Nanobody mutations against a Pseudomonas DUF1652 protein

The target is a DUF1652 domain-containing protein from Pseudomonas.

Target sequence: MKPAAEQSLETLRQALKPLTAEFVVRGRMVEVRVHDGPDIEPYVVLLPLSKLENMRGISQVVLEARQHLAVSMARSRQHAASKD

Starting nanobody, numbered sequentially along the chain: QVQLQESGGGLVQAGGSLRLSCAAAGRAISDFDNGWFRQAPGKEREFVGTMLSDGAFIYYADSVKGRFIISRDNAKNTVYLQMNSLKPEDTAVYYCAADSGEGGFYLSAGYWGQGTQVTVSS

Computed backbone of the complex, before any changes:
Amino acid sequence: MKPAAEQSLETLRQALKPLTAEFVVRGRMVEVRVHDGPDIEPYVVLLPLSKLENMRGISQVVLEARQHLAVSMARSRQHAASKD
Amino acid sequence: QVQLQESGGGLVQAGGSLRLSCAAAGRAISDFDNGWFRQAPGKEREFVGTMLSDGAFIYYADSVKGRFIISRDNAKNTVYLQMNSLKPEDTAVYYCAADSGEGGFYLSAGYWGQGTQVTVSS
Repeated sequence: MKPAAEQSLETLRQALKPLTAEFVVRGRMVEVRVHDGPDIEPYVVLLPLSKLENMRGISQVVLEARQHLAVSMARSRQHAASKD
Repeated sequence: QVQLQESGGGLVQAGGSLRLSCAAAGRAISDFDNGWFRQAPGKEREFVGTMLSDGAFIYYADSVKGRFIISRDNAKNTVYLQMNSLKPEDTAVYYCAADSGEGGFYLSAGYWGQGTQVTVSS
């Protein structure tokens, strides 16, 4: 059986697909970095691992990441359009 | 303490539909954040979808988005997973989970059903 932290991070990774997620564990903290391709500003957050030990904490990160990347996508489209 | 019992699994042809039920006993299912997971033979358990306890936030794994729908009937104390446009890749044992927020999935505060087999033939 994998440690609880690894299982929680894997659940989060699966929930975020097709977005890609990177995790760097630093003691009791984890840096979460979520990408939607190279041209979109990634979502980056540093969290206690304990926040990811239940469904609500995992769901909050999913919601926040998706909301952030949706805003970043809209800004990128507006910037590209203004160049023309 | 809550006990969960999944039902509704079976054999279905690709393109077909099934509805899984997760009946709760002991406590109201609406007290919990609910999750659906699945596990195919030889693979690690995979996230399918989540409904938070207030019912306002529901989200799905990308592989099932647009095909699977989570719903809840508080009067029957039951959460459902409607599975449409089924593919052979959806073949797995499906598990219902309930999480009170007072511990992790992987701690004693998380509750799981026994699972129900879904087999999708080509």

All structures and effects on binding described here are computed predictions, not laboratory measurements.

Q: What happens when the binder's Ile58 goes to Thr in CDR2, with Gly103 to Ser and Ser108 to Pro in CDR3?

A: The mutant outperforms the starting design in silico and becomes the baseline, the design on which further mutations are made. Gly103 only brushes the target's Glu53 and Asn54, and none of the new residues holds a steady contact, so the contacts do not explain the gain.

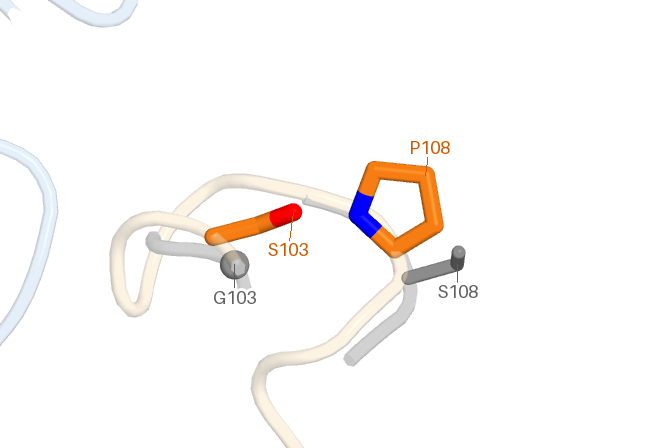
Ser108 to Pro and Gly103 to Ser, with old side chains gray and new ones orange; target residues, blue in other views, are too distant to appear. Dashes in these pictures mark polar contacts in a single prediction; the description keeps to bonds found in a majority of the models.

Q: How does the binder fare with Ser53 to Met in CDR2 and Gly104 to Asn in CDR3?

A: It underperforms badly in silico, and the baseline stays. Ser53 hydrogen-bonds to the target's Arg56, whereas methionine, lacking a hydroxyl, only rests against it. Position 104 grazes target Glu53 either way. Elsewhere, the binder's Phe47 and Phe57 lose some packing while its Tyr60 and Tyr106 gain contacts, so the cost may extend beyond the lost bond.

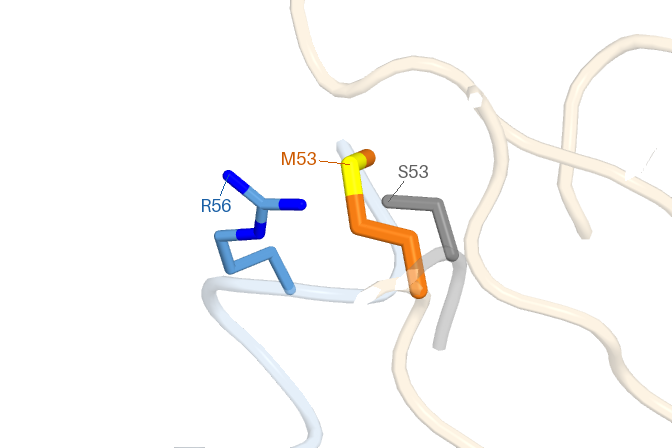
Ser53 to Met beside the target's Arg56.

Q: What comes of Ala56 to Ser and Tyr59 to Asp, both in CDR2?

A: This pair outperforms the baseline in silico, and both mutations are kept. Tyr59 lies against the target's Ala15, Ser59 and Val62 and hydrogen-bonds to that serine. Asp59 trades these contacts for a salt bridge with target Arg66. Ser56 just reaches target Arg56, and the binder's Asp99 loses its packing against target Met55. The new charge pair plausibly drives the gain, though it is not tested alone.

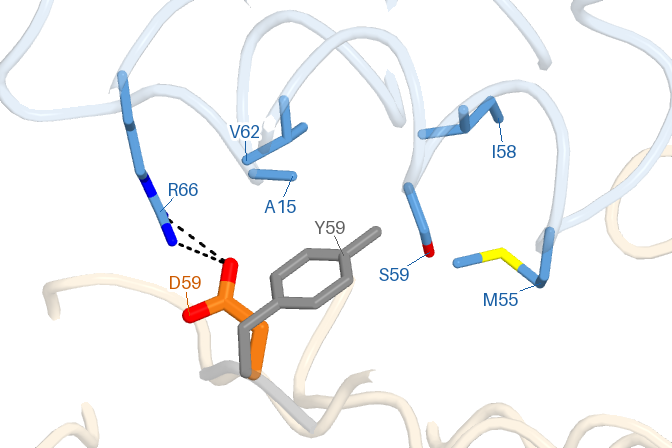
Tyr59 to Asp among target residues including Ala15, Ser59, Val62 and Arg66.

Q: What about Asp33 to His in CDR1, with Leu52 to Tyr and Ser53 to Lys in CDR2?

A: In silico the mutant underperforms by a wide margin and is dropped. All three original residues meet the target's Arg56: Asp33 by a salt bridge, Leu52 by packing and Ser53 by a hydrogen bond. The mutant cannot be placed reliably on the target. Removing an acid and adding a lysine probably suits that arginine poorly.

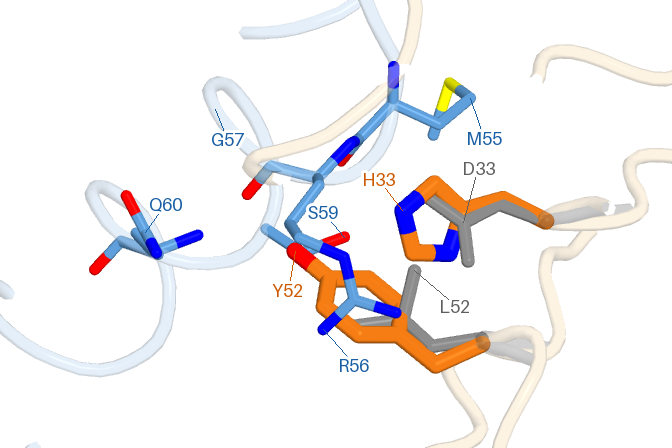
Leu52 to Tyr and Asp33 to His, overlaid on the baseline pose near target Met55, Arg56 and Ser59.

Q: What follows from Asp54 to Asn in CDR2, with Ser103 to Gly and Pro108 to Arg in CDR3?

A: The baseline holds, as this mutant greatly underperforms in silico. Asp54 forms another salt bridge to the target's Arg56, while Ser103 makes only glancing contact and Pro108 none that lasts. Lost charge is a reasonable suspect, but no dependable complex emerges, and the three effects cannot be separated.

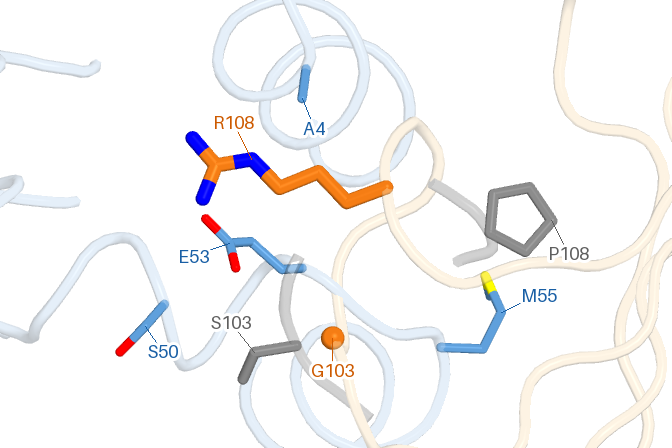
Ser103 to Gly and Pro108 to Arg, overlaid on the baseline pose with target Ala4, Ser50, Glu53 and Met55.

Q: What does Asp33 to Trp do by itself?

A: It underperforms severely in silico and is not kept. A bulky, uncharged ring replaces the small acid paired with the target's Arg56, and the binder's placement becomes uncertain. Either lost charge or crowding could be responsible.

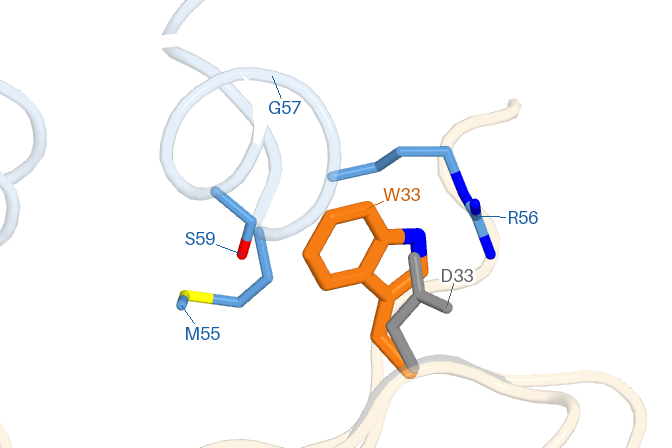
Asp33 to Trp, overlaid on the baseline pose near target Met55, Arg56 and Ser59.

Q: How do Gly101 to Asn and Glu102 to Tyr, neighbors in CDR3, affect the design?

A: Together they underperform heavily in silico, and neither is retained. Gly101 makes a backbone hydrogen bond to the target's Asn54, whereas Asn101 merely skims target Arg56. Position 102 loses its faint contact with Asn54. Glycine allows backbone shapes that other residues resist, and the loop may need one here.

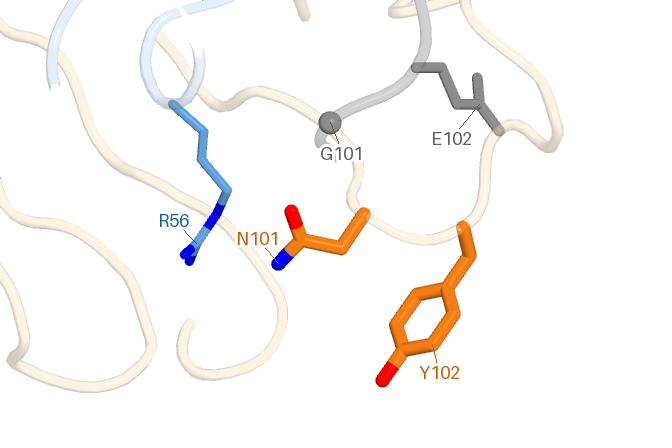
Gly101 to Asn and Glu102 to Tyr near target Arg56, with the baseline overlaid on the mutant's pose.

Q: And Asp33 to Asn on its own?

A: The mutant strongly underperforms in silico, so Asp33 stays. Asparagine is nearly the same size as aspartate but cannot form a salt bridge with the target's Arg56, and no trustworthy pose results. This suggests that the charge itself matters.

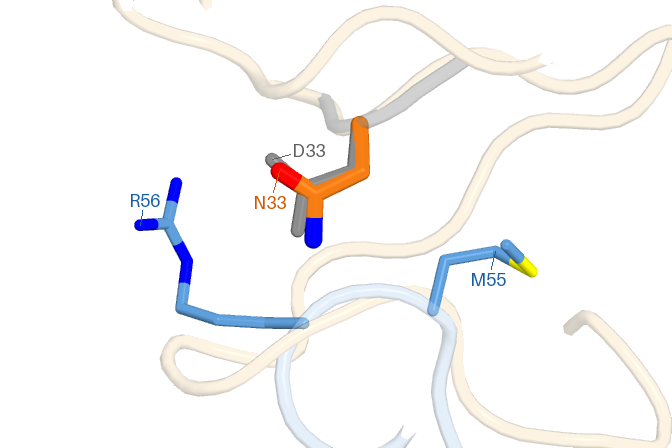
Asp33 to Asn, overlaid on the baseline pose beside target Met55 and Arg56.

Q: What is the effect of Gly101 to Arg alone?

A: In silico, the baseline far outperforms this mutant and is retained. A long, positive side chain replaces the glycine whose backbone bonds to the target's Asn54, leaving the binding arrangement unresolved. Since neutral asparagine here also accompanies a steep drop, limited room or loop strain seems likelier than charge alone.

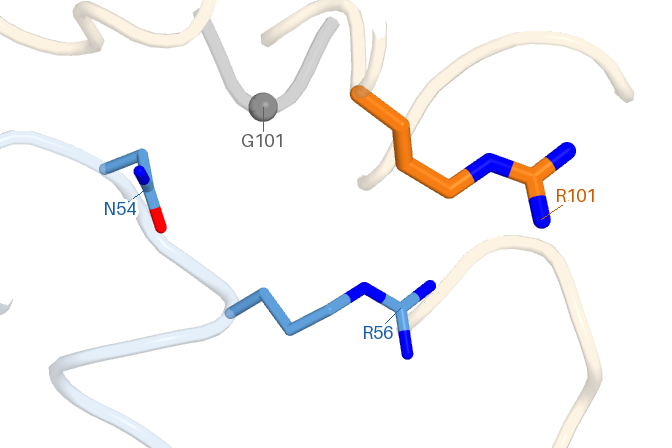
Gly101 to Arg with the target's Asn54 and Arg56.

Q: What if CDR3 takes Glu102 to Gly, Ser103 to Gly and Pro108 to Tyr?

A: The result underperforms sharply in silico and is set aside. Tyr108 gains packing against the target's Ala4 and Gln7, position 102 still brushes target Asn54, and position 103 loses only marginal contacts. These changes do not explain the drop, though adding glycines and removing a proline may make the loop too flexible.

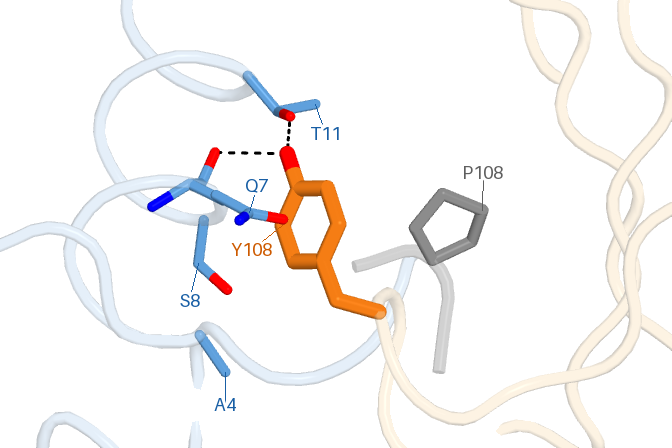
Pro108 to Tyr near target Ala4, Gln7, Ser8 and Thr11, with the baseline overlaid on the mutant's pose.

Q: How does Phe105 to Leu in CDR3 compare?

A: Leucine outperforms phenylalanine in silico and joins the baseline. Phe105, although engaged in the starting design, has no stable target contact by this stage. Leu105 makes a backbone-to-backbone hydrogen bond with the target's Glu53 and nestles against its Met55, which the binder's Leu52 now reaches too. The smaller hydrophobic side chain may let the loop settle closer.

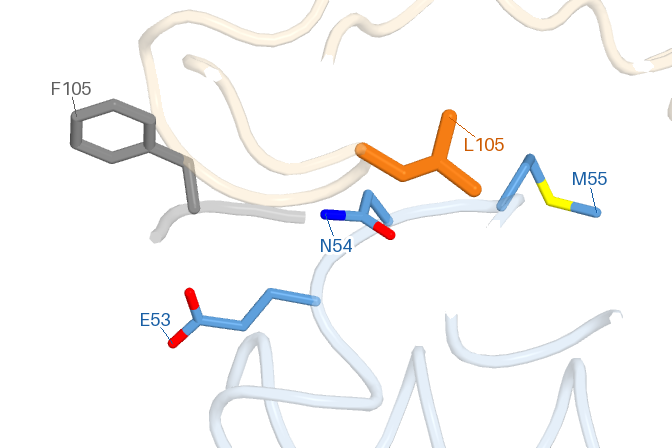
Phe105 to Leu near target Glu53, Asn54 and Met55, with the earlier binder overlaid on the mutant's pose.

Q: What happens when Asp33 to Asn is paired with Phe57 to Tyr in CDR2?

A: The pair underperforms drastically in silico and is discarded. In the baseline, Asp33 pairs with the target's Arg56, and Phe57 covers target Ser59, Val62 and Leu63. The mutant has no reliable pose. Asn33 has that effect alone, so little can be learned about the tyrosine.

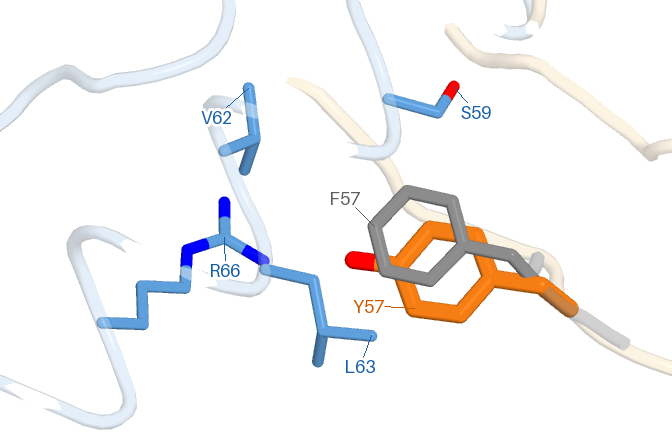
Phe57 to Tyr, overlaid on the baseline pose by target Ser59, Val62, Leu63 and Arg66.

Q: What results from Thr50 to Ser and Phe57 to Ile in CDR2, plus Ser103 to Glu in CDR3?

A: This mutant underperforms by a long way in silico, leaving the baseline unchanged. Ser50 keeps the contact with the target's Met55. Ile57 still meets target Ser59 and Leu63 but misses Val62, and Glu103 brings an acid to the edge of target Glu53. Thinner hydrophobic cover and charge repulsion could both contribute.

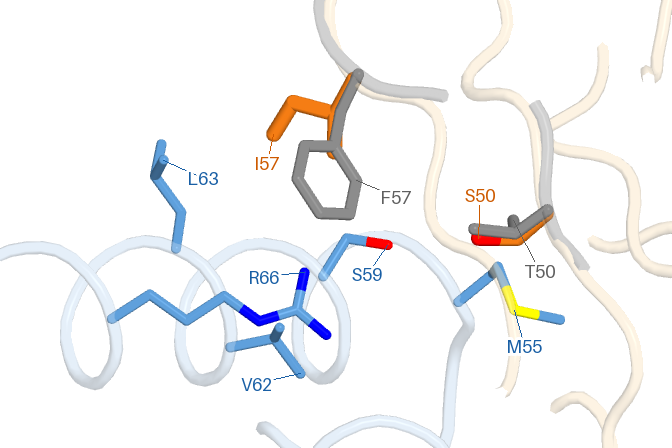
Phe57 to Ile and Thr50 to Ser with target residues including Met55, Ser59, Val62 and Leu63.

Q: How about Asp54 to His and Asp59 to Tyr in CDR2, with Gly104 to Glu in CDR3?

A: In silico the combination greatly underperforms, and none of it carries forward. The salt bridges from Asp54 to target Arg56 and from Asp59 to target Arg66 disappear, although Tyr59 packs and hydrogen-bonds in the same area. Glu104 presses against the target's like-charged Glu53, and the binder's Thr50 and Leu52 lose packing. Poorer charge matching probably outweighs the added contacts.

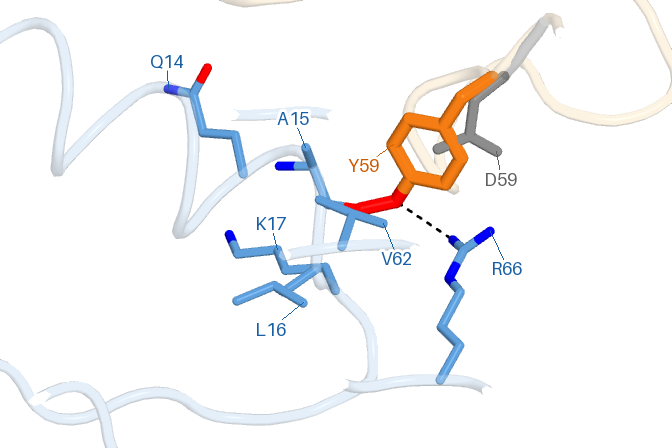
Asp59 to Tyr among target residues including Ala15, Val62 and Arg66.

Q: What do Asp59 to Val, Gly101 to Gln and Leu105 to Phe do together?

A: They underperform severely in silico and are left behind. Val59 touches the target's Ser59 and Val62 but cannot pair with its Arg66. Gln101 leans on target Arg56, and Phe105 packs more widely but lacks leucine's backbone bond to target Glu53. The binder's Phe47 also loses its backbone bond to target Gln14. Extra packing appears not to replace these polar links.

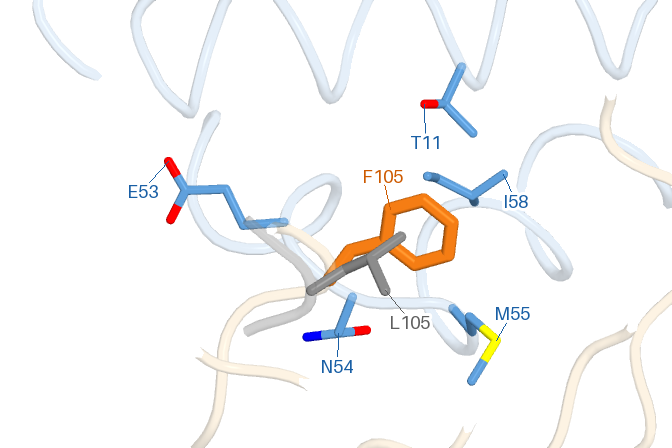
Leu105 to Phe with target Thr11, Glu53, Asn54, Met55 and Ile58.

Q: What if each CDR changes, with Asp33 to Glu, Ser56 to Thr and Asp99 to Ala?

A: The baseline stays, far outperforming the mutant in silico. Glutamate keeps the charge facing the target's Arg56 but lengthens its reach, while alanine removes the group that hydrogen-bonds to the backbone of target Met55. Ser56 has little contact to lose. Without a credible pose, the cause remains open.

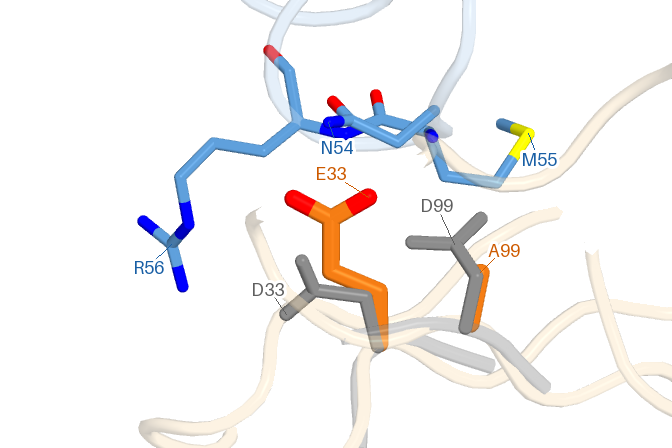
Asp33 to Glu and Asp99 to Ala, overlaid on the baseline pose by target Asn54, Met55 and Arg56.

Q: How does the design respond to Asp33 to Gln with Phe57 to Pro?

A: It underperforms heavily in silico, so both are dropped. No convincing complex is predicted. Glutamine lacks the charge that pairs with the target's Arg56, and proline removes the aromatic ring over target Val62 and Leu63 while constraining the backbone. Either could be costly.

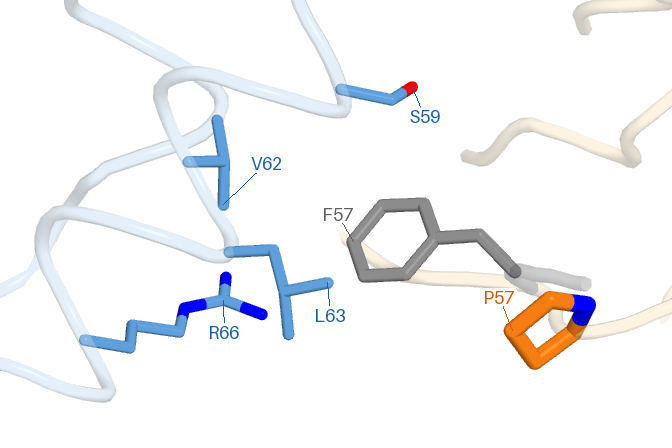
Phe57 to Pro, overlaid on the baseline pose near target Ser59, Val62, Leu63 and Arg66.

Q: What comes of Asp33 to Pro, Phe57 to Tyr and Leu105 to Phe?

A: The trio underperforms badly in silico and is not adopted. The original residues hold the target's Arg56, its Val62 and Leu63 patch, and its Glu53 and Met55, respectively, and the mutant finds no clear placement. Losing Asp33 may be enough, judging by the single mutants there.

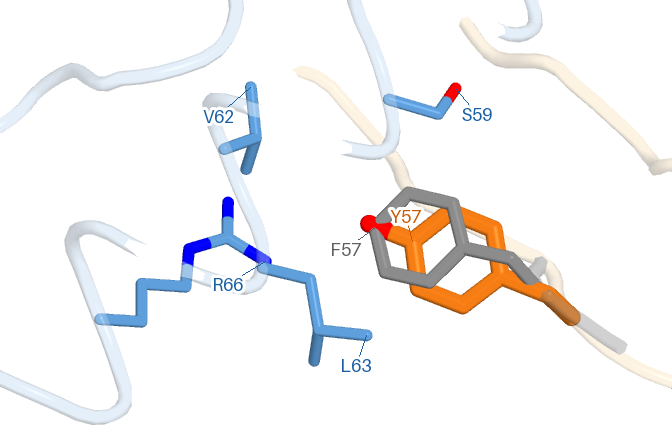
Phe57 to Tyr, set onto the baseline pose with target Ser59, Val62, Leu63 and Arg66.

Q: What about Phe32 to Leu in CDR1, with Leu105 to Phe and Tyr106 to Arg in CDR3?

A: In silico this mutant underperforms by a large margin, and the baseline stands. Tyr106 lies along the target's Ala4, Gln7 and Ser8 and hydrogen-bonds to its Thr11, whereas Arg106 leaves that helix for target Glu53. Phe105 only grazes the target, and position 32 has no steady contact in either form. Losing both CDR3 footholds is the likely cause.

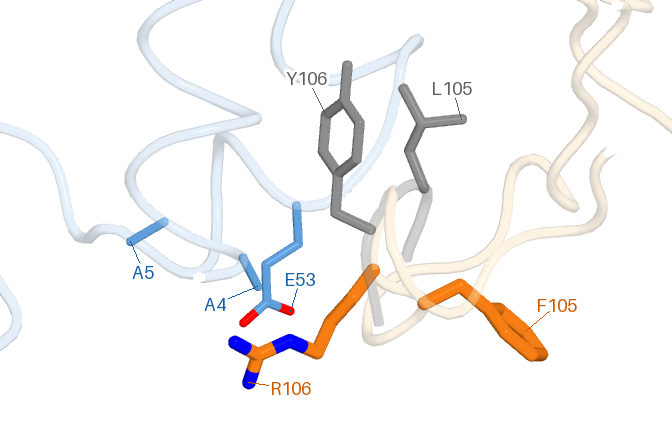
Tyr106 to Arg and Leu105 to Phe near target Ala4, Ala5 and Glu53, with the baseline overlaid on the mutant's pose.

The best design carries Ala56 to Ser, Ile58 to Thr, Tyr59 to Asp, Gly103 to Ser, Phe105 to Leu and Ser108 to Pro. It far outperforms the starting nanobody in silico, and its interface is predicted with confidence.

Final sequence: QVQLQESGGGLVQAGGSLRLSCAAAGRAISDFDNGWFRQAPGKEREFVGTMLSDGSFTDYADSVKGRFIISRDNAKNTVYLQMNSLKPEDTAVYYCAADSGESGLYLPAGYWGQGTQVTVSS

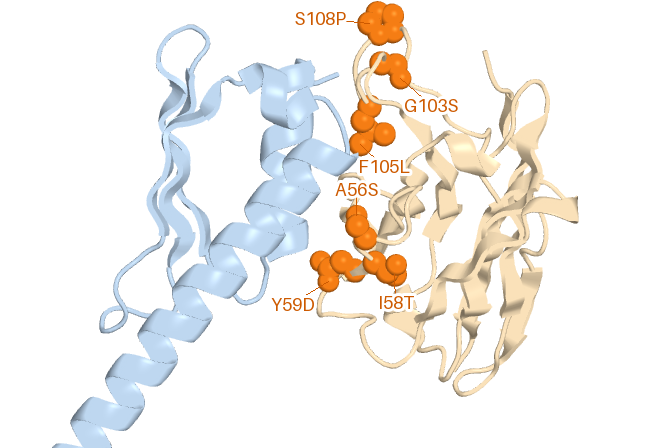
The whole final complex, with the target pale blue, the binder pale orange and side chains that differ from the start as orange spheres.

Against this target, the predictions favor a binder that meets the arginines with acids: Asp33 and Asp54 for target Arg56, and Asp59 for target Arg66. The evidence is firmest for Asp33, where even asparagine alone abolishes a reliable pose. Positions 54 and 59 change only alongside other mutations.

They also favor hydrophobic cover, with the binder's Leu52 and Leu105 around target Met55 and its Phe57 over target Val62 and Leu63. In CDR3, the preferred pattern is Asp99 to bond with the target's backbone, glycine at 101, leucine rather than phenylalanine at 105, and Tyr106 against the helix bearing target Thr11. The binder's framework residues Phe37 and Phe47 meet that same helix, though no mutant tests them.

For predicted binding, the changes to avoid are neutralizing those acids and giving position 101 a side chain. With less certainty, the same goes for placing acids at binder positions 103 or 104 near target Glu53, loosening CDR3 with extra glycines, and giving up salt bridges or backbone hydrogen bonds for more packing.